User: The target is a Burkholderia GNAT family N-acetyltransferase.

Target sequence: MRVRMNKSAIVAAVDGWQCFKHDLLRARAQRSNGGWANYFLLHVGSDEAGLMVLDILDRPPCAVIREIYVLPDFRQGGLGDQLLSHAQTVAERRLLRTLKLEVRPLDASTSLEWLTQWYLKRGFREDPTRPAEMIKEFAGSTVS

Starting minibinder: MEELSEELKKERKKRRERAGKYLREKLRKLFKEEGLNVEDYVNLSKEELDKESEKLLKKMGIPRYYFSEAVLEMMAEQLKKLYEEEN

This is the structural model for those sequences.
């Protein structure tokens, strides 16, 4: 079995939407910018492969996934899961207990129902009071 | 042990300041574009200001799930700062 050598997927924080060199990633980051945004680059070796834009709110404490996207050429081997896992790690390090998102198709090839099921399988639930919003609560640190 | 480190407390403070500045810039742009007078907002009661702030947040495209007591407090602060800049 032959594996692509010397490449590993890494998620790294970057200082702003301007830091993405790939035009499609930069455009997506720019469209999702805001005062609460934190930006993460997914790269495989030297190639930019995806991004995540995560808003961090402190009152009430939660993180909101504004953008999670993997370039078509890299949509193999669970890189979306790697970004999602990183979002939870970032939230947990800041003592947040909740991830939120609004389900929106990535592109024409991704159905809303499929994407909703993808998140459901990963511990998210639908918010009965806010259409299209999904929430994952996790056992994080609790201030007692 | 306290769950927030001093570095995390500083990070939280910087995020709040960044978000506040972001809101003030969006308010400044909105008020110019719509011909709104910030003076009409800074003397409102808390209840009326909260209602008007939600309308402003919606007009600025701020997602509804950000409409929290903390963001409404931030709006009041930024409206007052914007007023002070103009007067």
């Amino acid at each position: 079995m032959r594996v692509r050598m010397n490449k590993s997927a890494i998620v790294a924080a970057v200082d702003g939407w301007q830091c993405f060199k790939h035009d499609l990633l930069r455009a997506r980051a720019q469209r999702s910018n805001g005062g609460w945004a934190n930006y993460f680059l997914l790269h495989v070796g030297s190639d930019e492969a995806g991004l995540m834009v995560l808003d961090i709110l402190d009152r009430p404490p939660c993180a909101v996934i504004r953008e999670i996207y993997v370039l078509p050429d890299f949509r193999q081997g669970g890189l979306g899961d790697q970004l999602l896992s990183h979002a939870q790690t970032v939230a947990e390090r800041r003592l947040l207990r909740t991830l939120k998102l609004e389900v929106r198709p990535l592109d024409a090839s991704t159905s809303l129902e499929w994407l909703t099921q993808w998140y459901l399988k990963r511990g998210f639930r639908e918010d009965p009071t806010r259409p299209a919003e999904m929430i994952k609560e996790f056992a994080g640190s609790t201030v007692s | 042990m306290e769950e927030l480190s001093e570095e995390l407390k500083k990070e939280r403070k910087k995020r709040r300041e960044r978000a506040g500045k972001y809101l003030r810039e969006k308010l400044r742009k909105l008020f110019k574009e719509e011909g709104l007078n910030v003076e009409d907002y800074v003397n409102l009661s808390k209840e009326e200001l909260d209602k008007e702030s939600e309308k402003l947040l919606k007009k600025m495209g701020i997602p509804r799930y950000y409409f929290s007591e903390a963001v409404l407090e931030m709006m009041a602060e930024q409206l007052k700062k914007l007023y002070e800049e103009e007067n």

Advisor: All structures and binding outcomes here are computed predictions, not measurements.

User: Give me a call on E11->R: keep, cut, or indifferent?

Advisor: Cut; predicted binding worsens sharply. E11, in the binder's first helix, forms a salt bridge with target R94. The mutant has no reliable placement, probably because arginine turns that attraction into repulsion.

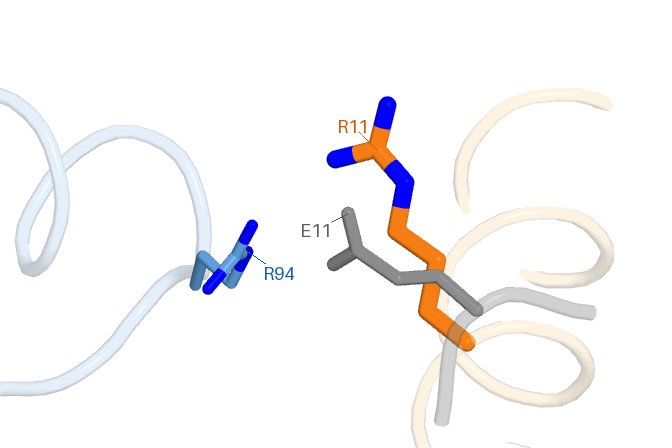
E11->R beside target R94, with the old side chain gray, the new one orange and target residues blue. These views use one predicted model apiece and draw its polar contacts as dashes; only those that persist from model to model count as bonds in the text.

User: Rate E73->A: helps, hurts, or neutral?

Advisor: It helps in the model, and this becomes the parent. Alanine removes the fourth helix's salt bridge to target R59, and binder L4 leaves target L95. These losses don't explain the gain.

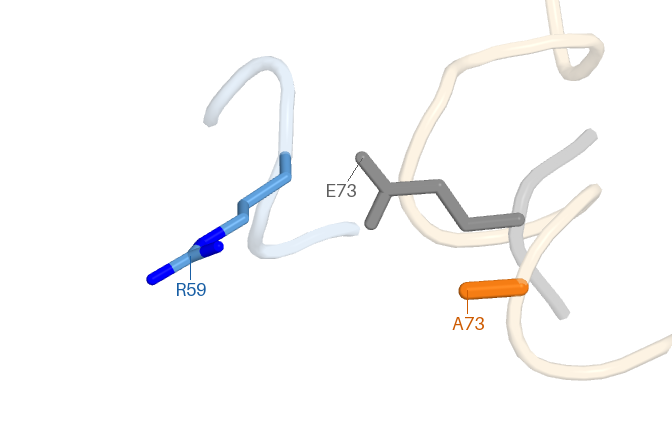
E73->A beside target R59.

User: Should I prioritize R18->W + Y66->L + S68->T when choosing which binders to make?

Advisor: Yes; predicted binding rises, and all three carry forward. W18 trades hydrogen bonds to the backbone of target G35 and A37 for packing against G35. In the binder's loop, L66 keeps contact with target W36 and L57, while neighboring Y65 takes over the hydrogen bond to target D55. T68 rests on target P60 instead of bonding to the R59 backbone. More nonpolar packing may help, but no single mutation can be credited.

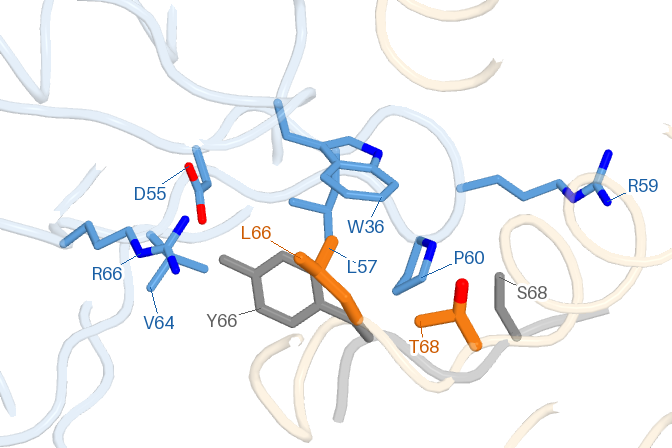
Y66->L and S68->T among target W36, D55, L57, R59 and P60.

User: Will the target be bound less tightly after L4->K + L23->F?

Advisor: Yes, much less tightly in the prediction, with no dependable binding mode. L4 has no steady contact, whereas L23 lies against target W36. Phenylalanine may crowd that ring, though the two effects can't be separated.

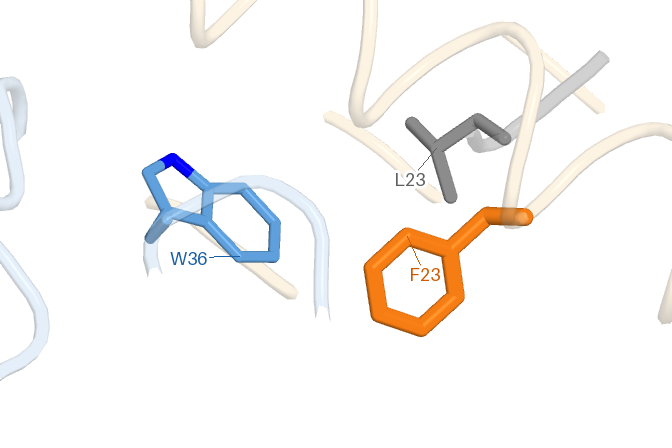
L23->F beside target W36.

User: Keep or cut E11->R + Y65->R + A70->G?

Advisor: Cut; modelled binding falls steeply and the placement becomes uncertain. E11->R is already damaging alone. This round also replaces the tyrosine touching target D55 and V64, and the methyl group against target R59.

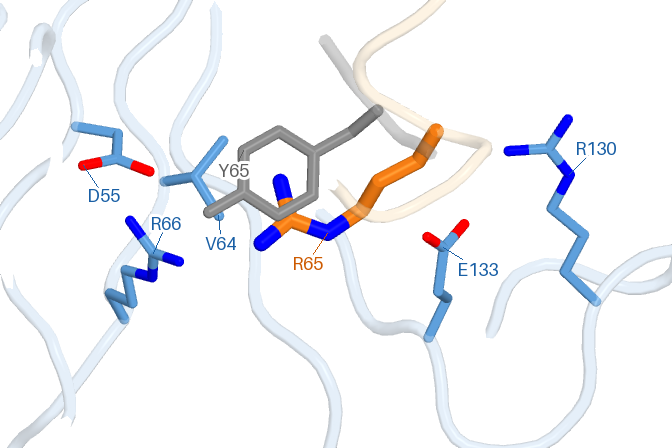
Y65->R overlaid on the parent's pose, near target D55, V64 and R66.

User: How does L4->A + R64->Y + E69->L rate?

Advisor: It hurts badly in the prediction, leaving no convincing complex. Neither L4 nor E69 holds a steady contact, and replacing binder R64 removes a like charge near target R130, so the contacts don't explain the loss.

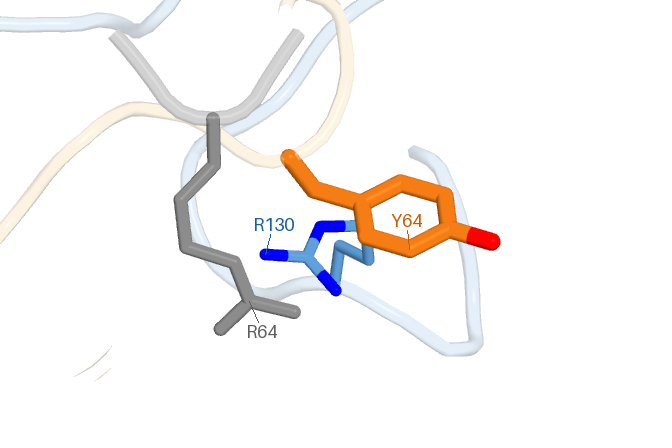
R64->Y near target R130.

User: Should R15->E be a priority?

Advisor: No; predicted binding drops sharply, with no trustworthy pose. R15, in the first helix, lies against target I56 and pairs with D58. Glutamate could suit nearby target R94, but losing the D58 bridge and facing its negative charge apparently matter more.

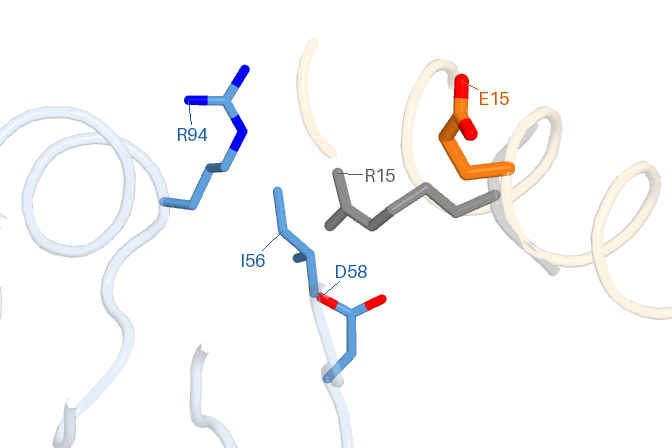
R15->E overlaid on the parent's pose, near target I56, D58 and R94.

User: Does A19->H + T68->D loosen binding?

Advisor: Yes, greatly, according to the model, which finds no clear pose. Histidine adds bulk where A19 meets target W36, and aspartate puts a charge where T68 meets P60. Either could be responsible.

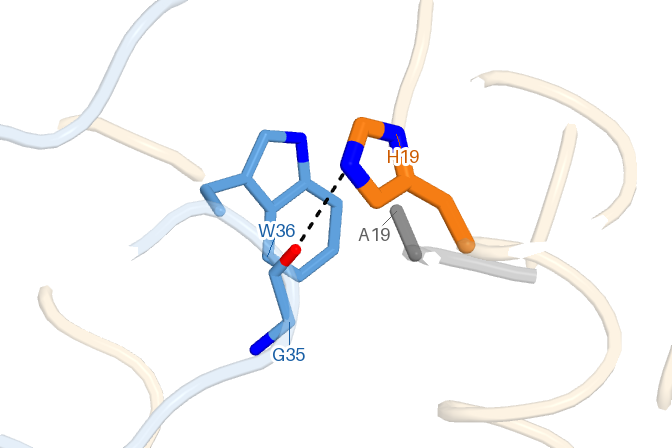
A19->H beside target G35 and W36.

User: What's the call on Y22->F + V71->Q?

Advisor: Cut; computed binding is far worse, without a settled placement. Y22 covers the target's G34, G35 and W36 loop, and V71 also touches W36. Losing a hydroxyl or putting a polar amide against that ring might be the cost.

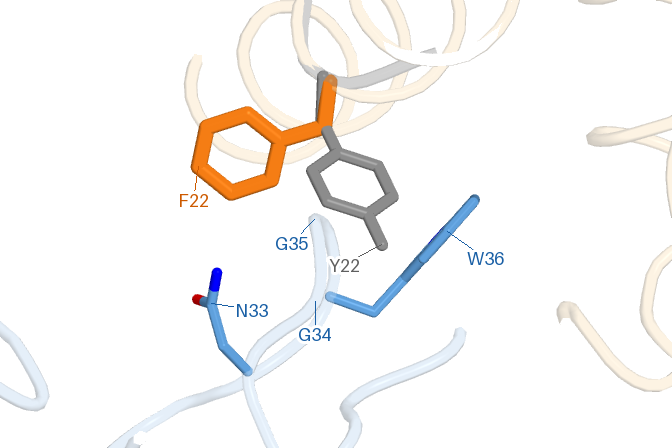
Y22->F overlaid on the parent's pose, beside target N33, G34, G35 and W36.

User: Does L4->T + L8->Y + A19->Q help or hurt?

Advisor: It hurts predicted binding greatly. Q19 gains hydrogen bonds to target W36 and the G35 backbone, while position 4 still has no steady contact. However, Y8 only grazes target R94, where leucine packed against R94 and L95. Binder E11 loses its salt bridge and R15 leaves target I56, suggesting that the first helix sits less well.

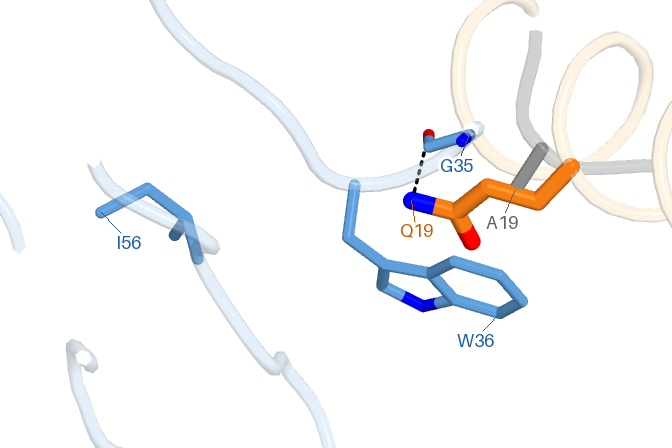
A19->Q near target G35, W36 and I56.

User: Would you prioritize L66->Y?

Advisor: No; predicted binding falls a long way, and the pose is unreliable. Leucine fits against target W36 and L57. Tyrosine sat here originally, so the surroundings probably matter: with Y65 now bonded to target D55, the larger ring may no longer fit.

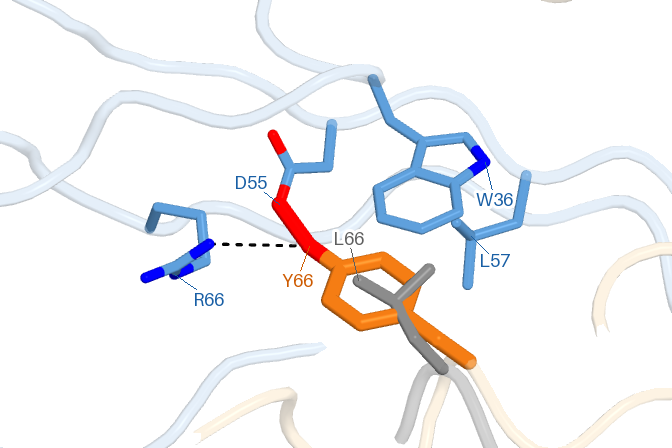
L66->Y among target W36, D55, L57 and R66.

User: Is the target held less tightly after A19->F + Y65->I + E69->Q?

Advisor: Yes, far less tightly in the model, with no credible placement. Phenylalanine may crowd target W36, and isoleucine cannot supply Y65's hydrogen bond to target D55. E69 has no steady contact to lose.

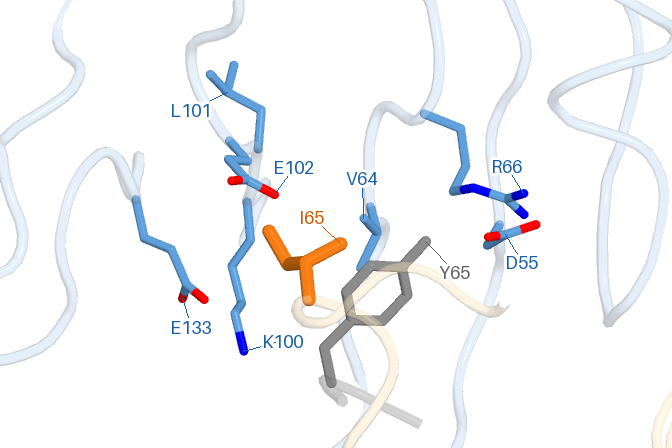
Y65->I near target D55, V64 and R66.

User: Keep, cut, or indifferent on Y22->W + A73->E?

Advisor: Keep; predicted binding improves, making this the parent. W22 covers the same target G34, G35 and W36, and E73 restores the bridge to target R59. Binder L23 leaves W36, and binder R64 no longer sits close to target R130. A broad ring plausibly suits the exposed glycine backbone. Since removing E73 helped earlier, tryptophan is the likelier contributor, but it isn't tested alone.

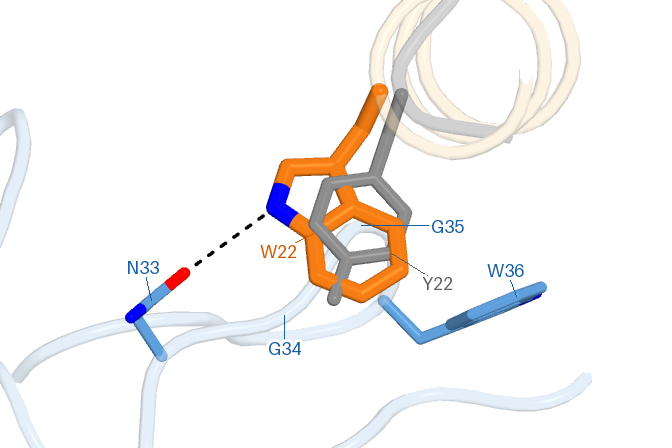
Y22->W against target N33, G34, G35 and W36.

User: Your rating for W18->Q?

Advisor: Neutral; predicted binding is about the same, so the parent keeps W18. Tryptophan rests on target G35, whereas glutamine just brushes G35 and A37. That packing appears dispensable.

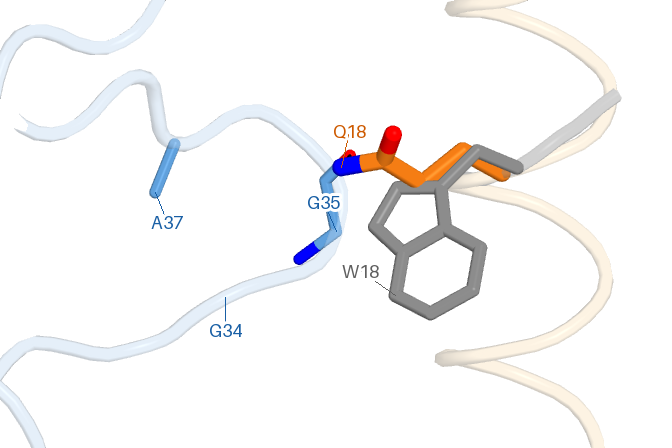
W18->Q near target G34, G35 and A37.

User: Does Y65->E deserve priority?

Advisor: No; expected binding falls sharply, with no firm pose. Tyrosine packs against the target's strands at D55 and V64 and hydrogen-bonds to D55. Glutamate removes the ring and probably repels that aspartate.

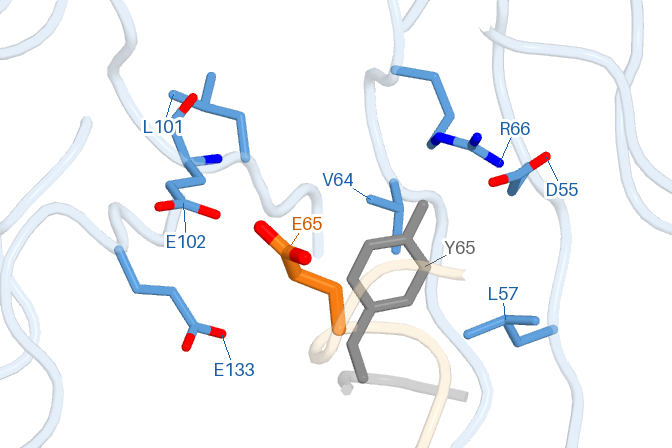
Y65->E near target D55, L57, V64 and R66.

User: Will binding be weaker after A19->Q + W22->I + E69->W?

Advisor: Yes, it's predicted to be much weaker, and the placement is doubtful. Both A19 and W22 lie on target G35 and W36, so a longer side chain and a lost ring may spoil that fit. E69 only skims target R59.

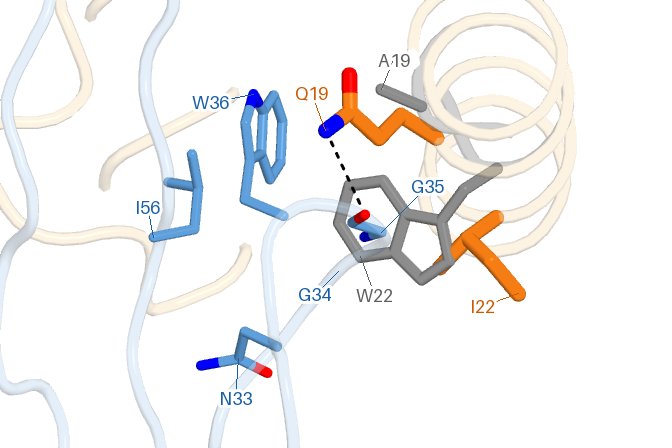
W22->I and A19->Q near target G34, G35, W36 and I56.

User: Your call on L4->R + W22->Y + M74->D?

Advisor: Cut; modelled binding is far worse, with no dependable pose. L4 and M74 lightly touch target L95 and W36, respectively, and both become charged near nonpolar groups. Earlier parents tolerate Y22, so the smaller ring may not be the whole cause.

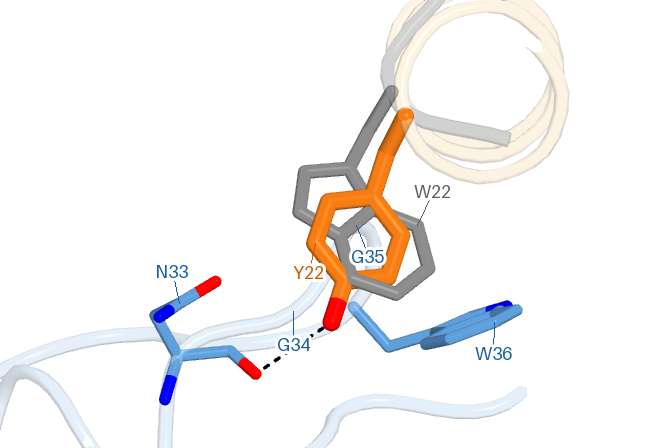
W22->Y beside target N33, G34, G35 and W36.

User: Rate E2->L + R12->E.

Advisor: It hurts predicted binding severely. L2 loses the contact E2 makes with target L95. E12 still touches target D58, but the salt bridge becomes a meeting of like charges, the likelier culprit.

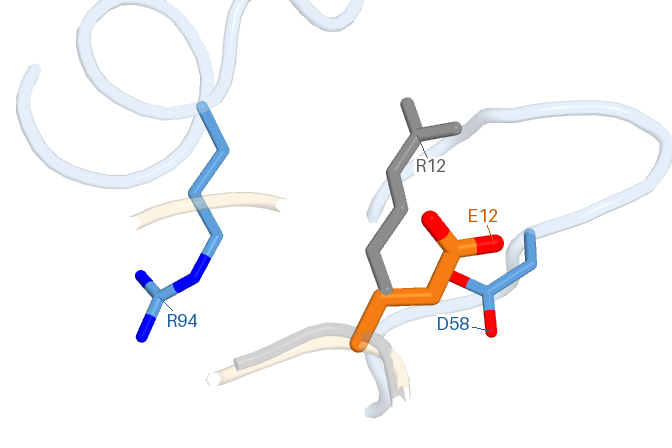
R12->E near target D58 and R94.

User: Which design comes out best, and what does this target want?

Advisor: The best carries R18->W + Y22->W + Y66->L + S68->T, with E73 restored. Its predicted binding is far better than the start's, and its modelled interface is confident.

Final sequence: MEELSEELKKERKKRREWAGKWLREKLRKLFKEEGLNVEDYVNLSKEELDKESEKLLKKMGIPRYLFTEAVLEMMAEQLKKLYEEEN

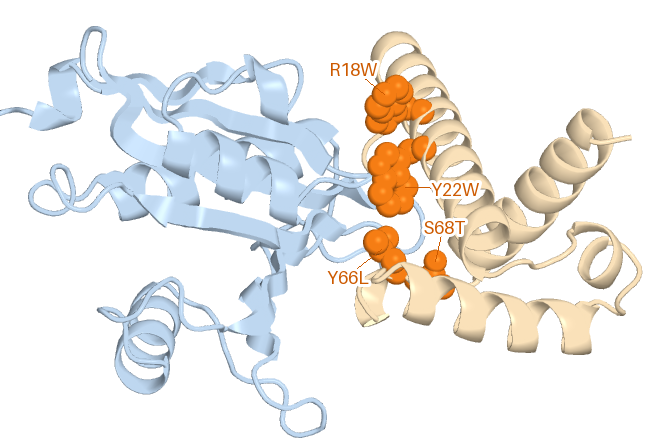
The final complex, with the target pale blue, the binder pale orange and side chains that differ from the start as orange spheres.

The predictions favor matched charges along the binder's first helix: E11 facing target R94, and R12 and R15 facing target D58. They also favor nonpolar cover around target W36 and its glycine loop, from a small A19, a broad W22, L66 and V71. Binder Y65 supplies a ring and hydrogen bond at target D55, while L8 rests on target R94 and L95, and T68 on target P60. Single mutations support E11, R15, Y65 and L66 most directly; the other preferences rest on combined changes. Position 18 tolerates glutamine, and the E73 bridge appears optional.

The predictions argue against reversing the charges at 11, 12 or 15, placing an acid at 65, or restoring tyrosine at 66 in the improved design. Enlarging A19 also looks risky, though it is only tried alongside other mutations.